The target is a NIPSNAP family protein from an Acidobacteriota bacterium.

Target sequence: MVLLKISYHLRAHHVAEYDRVFAERTLPLIREHGFRFWGIWRTIVGDAQEYLELWEFDSIVDFDESWKRLMADPRLKSIFEITGPMVENENLSLFEPSLPGETVISMRRE

Starting nanobody, numbered sequentially along the chain: QVQLVESGGGLVQAEGSLRLSCLVSGDDVIPISIGWYRQAPGKQREFVARIYYEIVIFYADSVRGRFTISKDNSKKTLYLQMGSLQPEDTAVYYCRLSGSGTYWGQGTQVTVSS

A model of the two together, with the target as the first chain:
């Protein structure tokens, strides 16, 4: 199992619009490409306006293939034209379980 | 390890042009955003242009129409073509990459004389 973390800061005045576009457009499109959604969160305490996205993959190879498919989807451009100006300081990390026997597994099994 | 090395800065007259290059070296980087920032003396560093997820390009309002960002993946090089340069474009220009890490170049000086 591999966990993808994406984090960024949302520019002021965009929370409602960003969350709507994410729910209606971004999330469904990304899911079509083998990304298993764990959630999207924003800070309550800490670095203000930070967002955290978590996505699950079976392996690093599965991530690489899914990422390539997603980036080749022409529908992504129009979404990024809307959301790209809203975000800054984007970071990406890939994680594996440090304690595999103690890691909560996604409820989906396909 | 990722390293960014800018080049192409120099002295140019107003209305002139320059092309900046940023060589990206290193392995195991997944880019989200690669672009250019600049800092004039006594001012904060400001956004100039970026390529987002290899898909969309954004420009600061002050440079739109005059500057063009581009990338040559085979040469691992990011470019900034700067045209119609004005004295207020005088700054140190920095290349920045964000993604599976955040990296800055050392900067290259651009000086536009009247």
């Amino acid at each position: 199992m591999v966990l993808l973390k994406i984090s960024y800061h949302l520019r002021a005045h965009h929370v409602a619009e960003y969350d709507r576009v994410f729910a209606e457009r971004t999330l469904p499109l990304i899911r079509e490409h083998g990304f298993r959604f764990w959630g999207i969160w924003r800070t309550i305490v800490g670095d203000a306006q930070e967002y955290l996205e978590l996505w699950e993959f079976d392996s690093i190879v599965d991530f690489d293939e899914s990422w390539k498919r997603l980036m080749a989807d022409p529908r992504l451009k129009s979404i990024f034209e809307i959301t790209g100006p809203m975000v800054e300081n984007e970071n990406l990390s890939l994680f594996e379980p440090s304690l595999p026997g103690e890691t909560v597994i996604s409820m989906r099994r396909e | 390890q990722v390293q960014l090395v800018e080049s192409g800065g120099g002295l140019v007259q107003a209305e002139g042009s320059l092309r900046l290059s940023c060589l990206v070296s290193g392995d195991d980087v997944i880019p989200i955003s690669i672009g250019w920032y600049r800092q004039a003396p006594g001012k904060q560093r400001e956004f100039v242009a970026r390529i987002y997820y290899e898909i969309v390009i954004f420009y600061a309002d002050s440079v739109r129409g005059r500057f063009t960002i581009s990338k040559d993946n085979s040469k691992k090089t990011l470019y900034l073509q700067m045209g119609s340069l004005q004295p207020e474009d005088t700054a140190v220009y920095y290349c920045r990459l964000s993604g599976s890490g955040t990296y800055w170049g050392q900067g290259t000086q651009v000086t536009v004389s009247s």

Every structure and binding outcome described here is a computational prediction, not a measurement.

Round 1. The binder's Ile30 rests on the target's Phe63, Trp67 and Leu92, and its Ile32 on target residues Glu90 to Leu92. Its Tyr53 and Ile55 share the target's Met71 and Phe80. With Ile30Phe, Ile32Gly, Tyr53Arg and Ile55Leu, is predicted binding better or worse?

Result: Worse; predicted binding drops, and the starting design remains the incumbent. Phe30 reaches the target's Ser93 and Leu94, but Gly32 makes little contact, and none of the replacements touches its Trp67 or Met71. Uncovering that hydrophobic patch may be the cost.

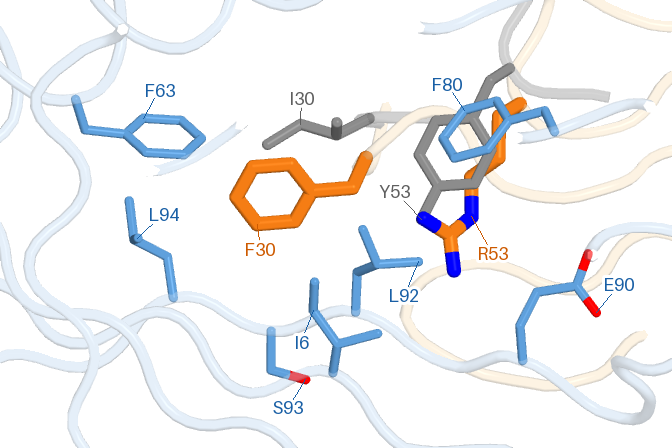
Ile30Phe and Tyr53Arg, with old side chains gray, new ones orange, and target residues including Phe63, Phe80 and Leu92 blue. These views use one predicted model apiece and draw its polar contacts as dashes; the text follows the consensus of the predictions, so the two can differ.

Round 2. The binder's Val56 and Phe58 lie along a helical stretch of the target, from Lys77 to Pro85. What is the impact of Val56Phe and Phe58Leu?

Result: Predicted binding strength decreases sharply, and the binder has no reliable placement. The helix may not accommodate this redistribution of bulk.

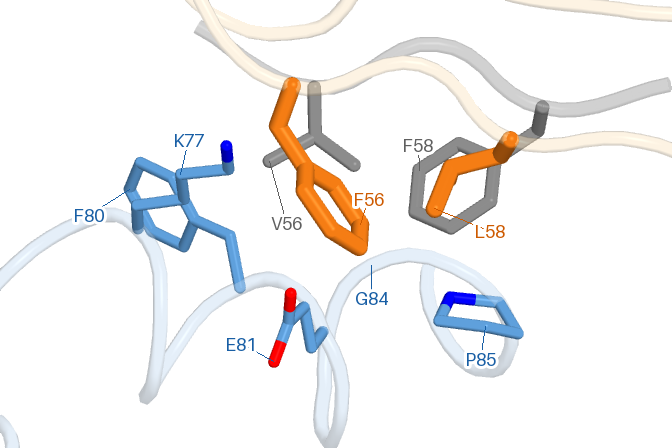
Val56Phe and Phe58Leu beside target Lys77, Phe80, Glu81 and Pro85.

Round 3. The binder's Ile55 and Val56 contact target Lys77 and Phe80, while its Ile32 and Gly99 meet target Leu92, the glycine through a backbone hydrogen bond. Does a variant with Ile32Lys, Ile55Gln, Val56Lys and Gly99Trp hold on as well?

Result: No, it is predicted to hold on far less well, with no clear binding mode. Polar side chains probably substitute poorly for the hydrophobic packing.

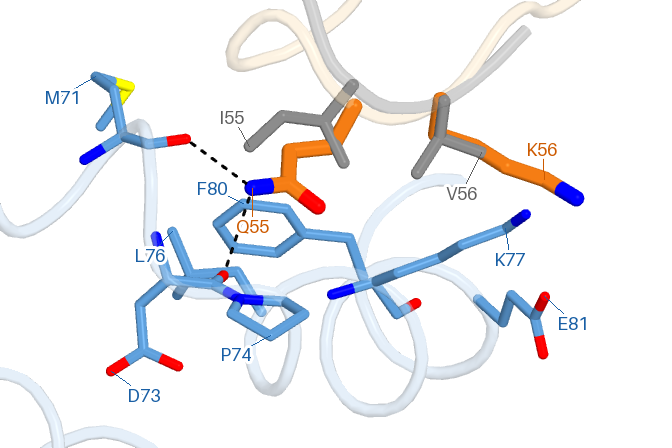
Ile55Gln and Val56Lys near target Met71, Lys77 and Phe80.

Round 4. The binder's Tyr53, Ile55 and Phe58 cover the target's helices, and its Gly101 grazes target Asn91. On a budget limited to improvements, does Tyr53Ile with Ile55Leu, Phe58Leu and Gly101Asp qualify?

Result: It doesn't; computed binding falls steeply, leaving no dependable complex. Two aromatic rings are gone, which suggests that hydrophobicity needs the appropriate shape too.

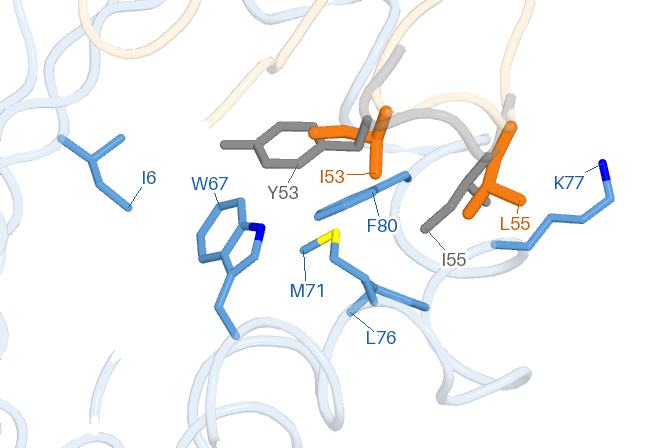
Tyr53Ile and Ile55Leu with target Trp67, Met71 and Phe80.

Round 5. The binder's Pro31 has no consistent contact, while Ile32 lies against target Glu90, Asn91 and Leu92. Do Pro31Ile and Ile32Val make predicted binding better or worse?

Result: Neither; it is predicted to be about the same, so the incumbent stays. Val32 keeps the target's Glu90 and Leu92, and the lost Asn91 contact appears dispensable.

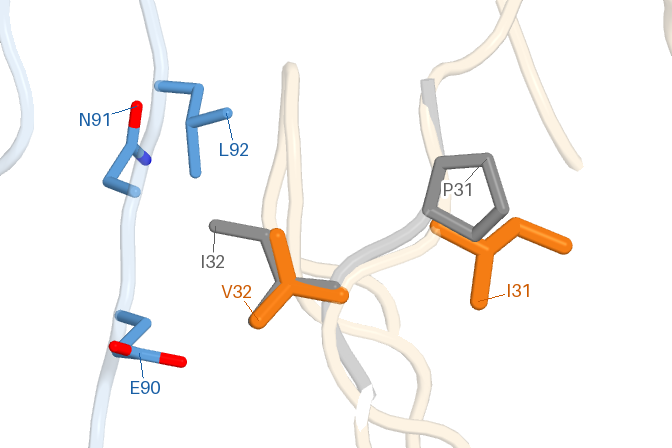
Ile32Val and Pro31Ile with target Glu90, Asn91 and Leu92.

Round 6. The binder's Tyr53 sits against target Trp67, Met71 and Phe80, and its Ile32, Gly99 and Ser100 border target Leu92. How do Ile32Phe, Tyr53Leu, Gly99Met and Ser100Ile affect binding?

Result: Modelled binding strength decreases greatly, and the binder's position becomes uncertain. Three larger side chains may crowd the target strand carrying Leu92.

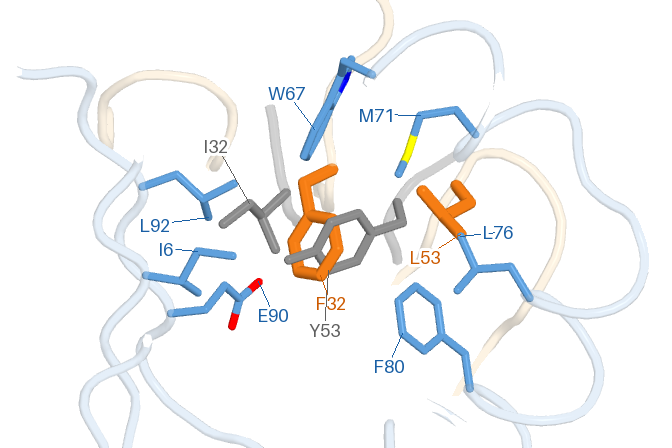
Ile32Phe and Tyr53Leu near target Trp67, Phe80 and Leu92.

Round 7. The binder's Ile32 and Gly99 meet that strand, while its Tyr53 and Val56 share target Phe80. Does the grip stay as firm with Ile32His, Tyr53Gly, Val56Trp and Gly99Lys?

Result: No, the predicted grip is much weaker, without a trustworthy arrangement. Glycine offers nothing in place of the tyrosine ring, though added bulk elsewhere could matter as much.

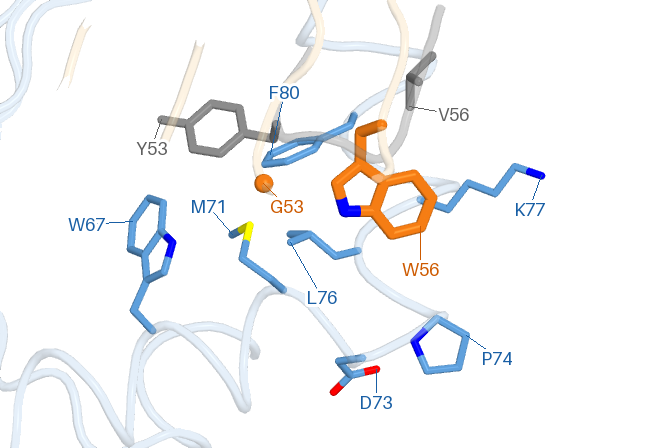
Val56Trp and Tyr53Gly with target Trp67, Lys77 and Phe80.

Round 8. The binder's Tyr52 touches target Phe80, Gly84 and Glu90, and its Ser98 hydrogen-bonds to that glutamate's backbone. Does Tyr52Leu with Ser98Ala qualify as an improvement?

Result: It doesn't; expected binding goes far down, and no convincing complex forms. Both replacements remove a hydroxyl, and one a ring, plausibly loosening the fit around target Glu90.

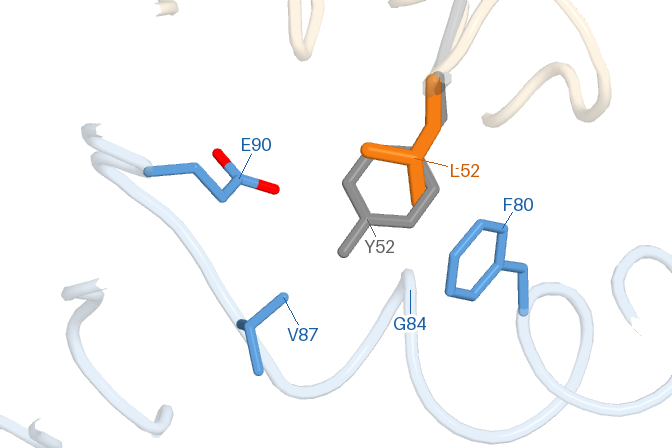
Tyr52Leu beside target Phe80, Gly84, Val87 and Glu90.

Round 9. The binder's Ile30 nestles among target Phe63, Trp67 and Leu92, and its residues 99 to 101 run past target Asn91 and Leu92. Is a variant with Ile30Asn, Gly99Asp, Ser100Asp and Gly101Ala a better or worse one to order?

Result: Far worse; predicted binding drops, and the placement is unresolved. Asparagine likely suits the hydrophobic patch poorly, and the aspartates may be repelled by target Glu90.

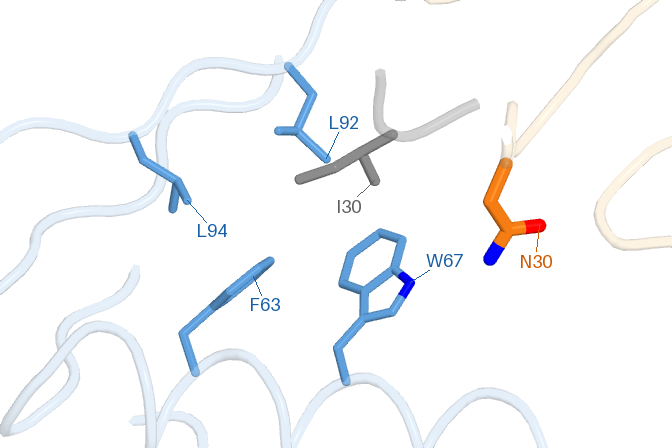
Ile30Asn, overlaid on the incumbent's pose, with target Phe63, Trp67 and Leu92.

Round 10. The binder's Ser33 brushes target Glu90, and its Gly99 bonds to the backbone of target Leu92. What is the impact of Ser33Lys and Gly99Leu?

Result: Computed binding strength decreases steeply, with no well-defined docking. Lysine could in principle pair with the glutamate, but there may be too little room for these longer side chains.

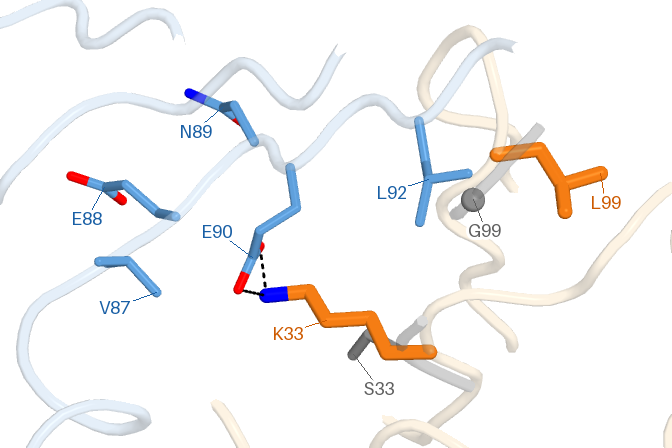
Gly99Leu and Ser33Lys near target Glu88, Glu90 and Leu92.

Round 11. The binder's Ile32 spans target Glu90 to Leu92, beside the backbone bond made by its Gly99. With Ile32Ala and Gly99Ser, does it hold on as well as before?

Result: Yes, and even better in the prediction; this becomes the incumbent. Ala32 touches only target Glu90, and Ser99 keeps the backbone bond. The binder's Tyr53 now reaches target Leu92, and its Gly101 backbone bonds to target Asn91. A smaller residue 32 may let its neighbours settle closer, although neither replacement is tested alone.

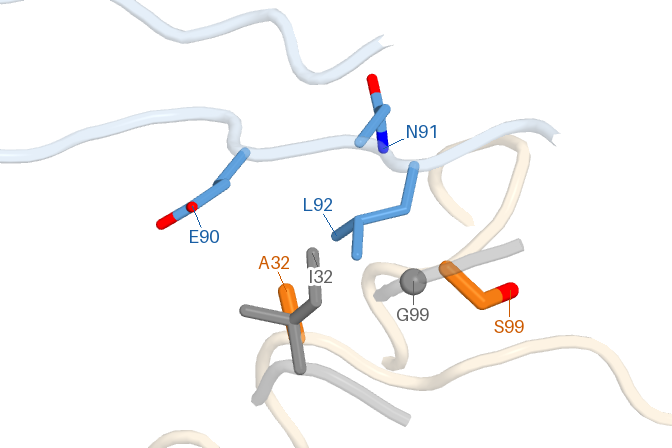
Ile32Ala and Gly99Ser with target Glu90, Asn91 and Leu92.

Round 12. The binder's Val29 and Glu54 have no lasting contacts. Its Ile55 touches target Met71, Leu76, Lys77 and Phe80, and its Ser98 now only skims target Glu90 and Asn91. Do Val29Gly, Glu54Asp, Ile55Leu and Ser98Asn qualify as an improvement?

Result: They qualify; predicted binding goes up, and all four are carried forward. Asn98 leans on target Asn89 and hydrogen-bonds to target Asn91, which loses its bonds to the binder's Gly101 and Thr102. Leu55 retains just Leu76 and Phe80 of the target. The amide's longer reach may help, but its contribution is not isolated.

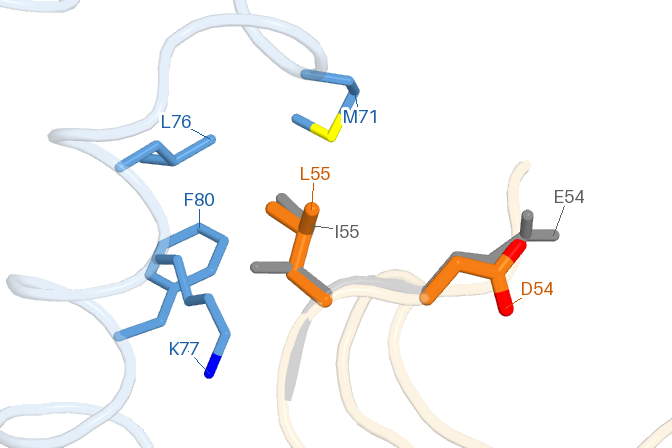
Ile55Leu and Glu54Asp near target Met71, Leu76 and Phe80.

Round 13. The binder's Tyr53 now adds a hydrogen bond with target Glu90 to its packing. Its Phe58 covers target Glu81, Gly84 and Pro85, and its Ser99 and Ser100 adjoin target Leu92. Is the design better or worse with Tyr53Asn, Phe58Gly, Ser99Ala and Ser100Thr?

Result: Much worse; modelled binding drops, and no credible orientation emerges. Losing both rings probably strips away much of the packing against the helices.

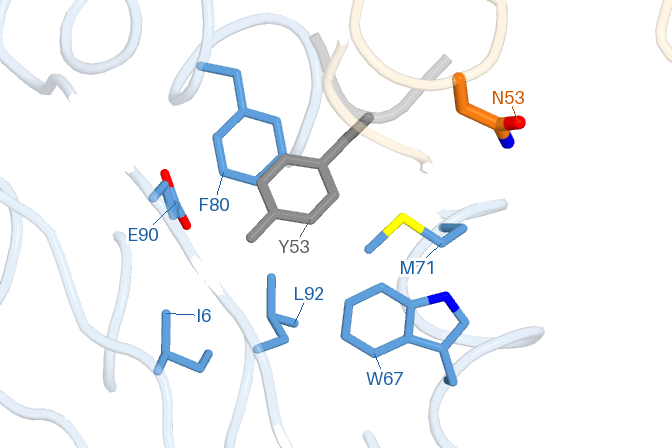
Tyr53Asn, overlaid on the incumbent's pose, with target Trp67, Met71, Phe80 and Glu90.

Round 14. The binder's Leu55 contacts target Leu76 and Phe80, and its Asn98 engages target Asn89 and Asn91. What do Leu55Ile and Asn98Asp do to binding?

Result: Predicted binding strength decreases greatly. Ile55 regains target Met71 and Lys77, though the binder's Val56 leaves target Phe80. Asp98 loses the bond to target Asn91 and places a negative charge near target Glu90. Since earlier incumbents carry Ile55, the aspartate is the likelier cause.

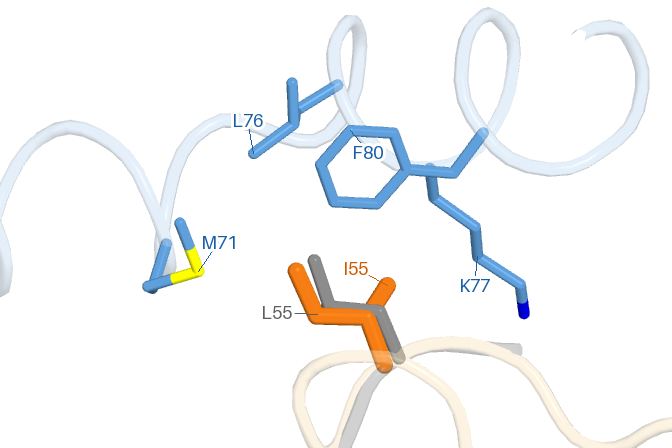
Leu55Ile beside target Met71, Leu76, Lys77 and Phe80.

Round 15. The binder's Tyr52 and Tyr53 both press against target Phe80 and hydrogen-bond to target Glu90. Does it hold on as well with Tyr52Arg and Tyr53Val?

Result: No, its computed hold is far weaker. Arg52 and the binder's Arg50 form salt bridges with target Glu90, but Val53 misses target Glu90 and Leu92, and the binder's Asn98 loses its hydrogen bond. Charge pairing apparently cannot make up for the tyrosines' fit.

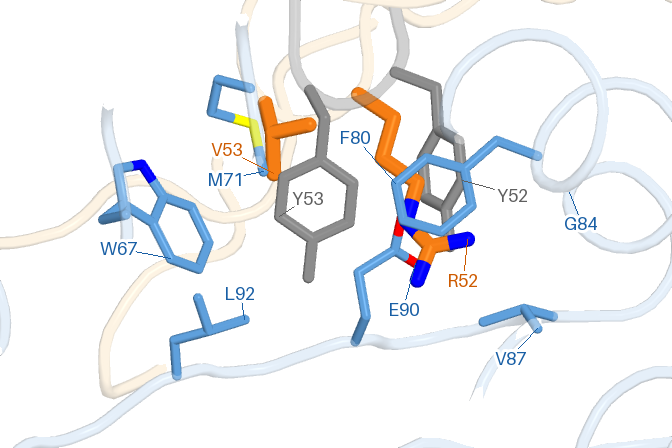
Tyr53Val and Tyr52Arg with target Trp67, Phe80 and Glu90.

Round 16. The binder's Phe58 lies over target Glu81, Gly84 and Pro85, and its Ser99 bonds to target Leu92. Do Phe58Tyr and Ser99Val merit a share of the budget?

Result: They don't; predicted binding goes down. Tyr58 gains a hydrogen bond to the backbone of target Phe80 but leaves target Glu81, while Val99 preserves the backbone bond. These contacts do not clearly explain the decline.

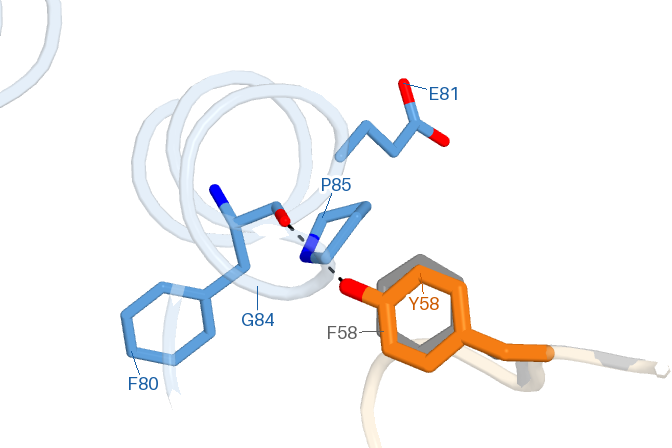
Phe58Tyr beside target Phe80, Glu81, Gly84 and Pro85.

Round 17. The binder's Tyr53 and Leu55 share target Phe80, while its Ser100 and Gly101 lightly touch target Asn91. Do Tyr53Ser, Leu55Phe, Ser100Thr and Gly101Leu make a better or worse design than the incumbent?

Result: Far worse; expected binding drops, with the geometry left in doubt. Serine is presumably too small to fill the tyrosine's place, though the other replacements may contribute.

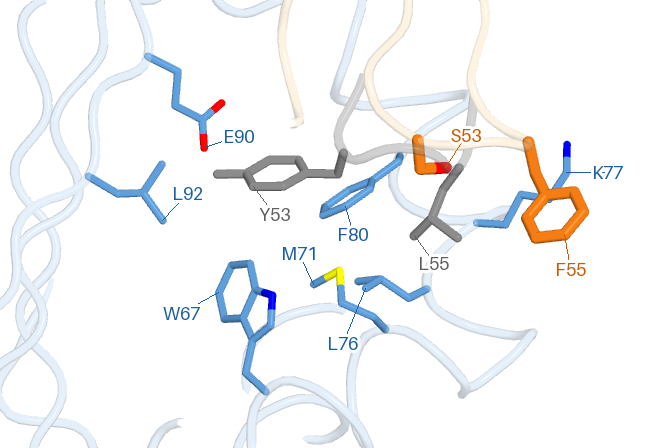
Tyr53Ser and Leu55Phe, overlaid on the incumbent's pose, near target Trp67, Leu76 and Phe80.

Round 18. The binder's Val56 meets target Lys77, Phe80 and Glu81, and its Phe58 continues along to target Pro85. What is the impact of Val56Phe and Phe58Tyr?

Result: Modelled binding strength decreases sharply, and the binder cannot be placed reliably. Tyr58 allows a defined complex in round 16, so suspicion falls on the bulk of Phe56, also present in round 2.

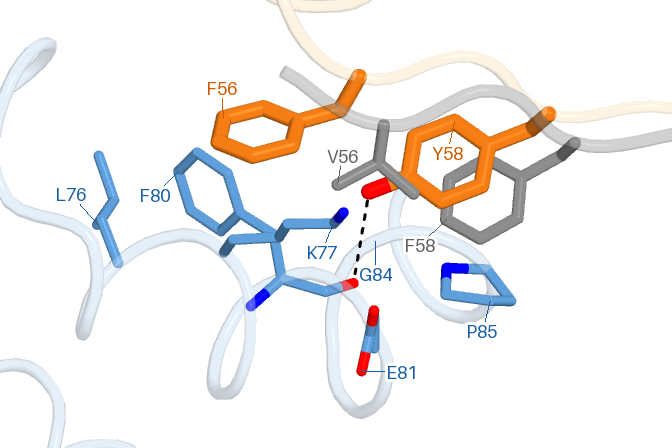
Phe58Tyr and Val56Phe with target Lys77, Phe80 and Pro85.

Round 19. The binder's Arg50 hydrogen-bonds to the backbone of target Gly84, which its Tyr52 and Phe58 also touch, and its Gly101 grazes target Asn91. Does it hold on as well with Arg50Tyr, Tyr52Ser, Phe58Ile and Gly101Lys?

Result: No, it is predicted to hold on far less well, with no settled binding mode. Altering three partners of target Gly84 at once probably dismantles that part of the interface.

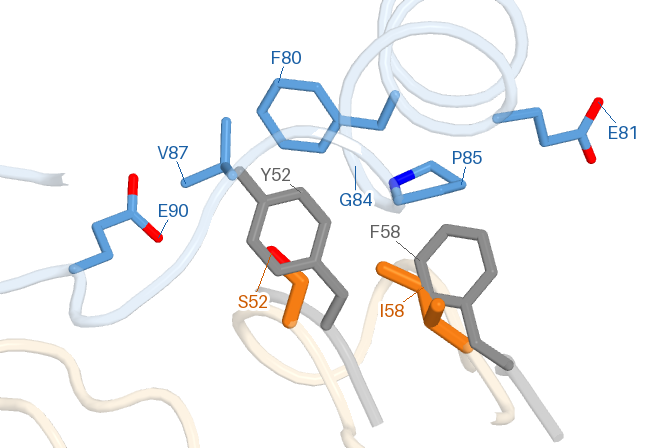
Tyr52Ser and Phe58Ile near target Phe80, Gly84 and Glu90.

The best design comes from round 12. It carries Val29Gly, Ile32Ala, Glu54Asp, Ile55Leu, Ser98Asn and Gly99Ser, and is predicted to bind far better than the start, with a confidently modelled interface.

Final sequence: QVQLVESGGGLVQAEGSLRLSCLVSGDDGIPASIGWYRQAPGKQREFVARIYYDLVIFYADSVRGRFTISKDNSKKTLYLQMGSLQPEDTAVYYCRLNSSGTYWGQGTQVTVSS

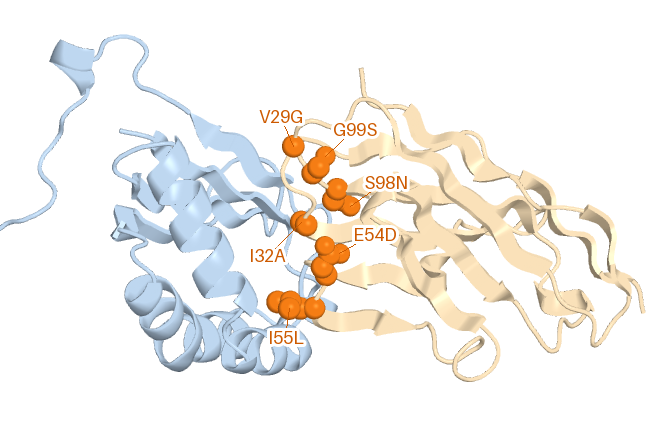
The final complex, with the target pale blue, the binder pale orange and side chains that differ from the start as orange spheres.

Against the target's helices, the predictions favor closely fitted hydrophobic side chains: the binder's Ile30 on target Phe63 and Trp67, its Leu55 and compact Val56 around target Phe80, and its Phe58 over target Gly84 and Pro85. Binder Tyr52 and Tyr53 appear central, each combining ring packing with a hydrogen bond to target Glu90.

Along the target's strand and adjoining loop, they favor small residues and hydrogen bonds: binder Ala32, Ser99 pairing its backbone with target Leu92, and neutral Asn98 bonding to target Asn91. The binder's Arg50 bonds to target Gly84, and its Arg96 to target Glu88 and Asn89.

They disfavor removing the rings at binder positions 52, 53 and 58, placing large side chains at 32, 56 or 99, and adding acidic residues at 98 to 101. Because every round combines replacements, these preferences for individual positions remain inferences.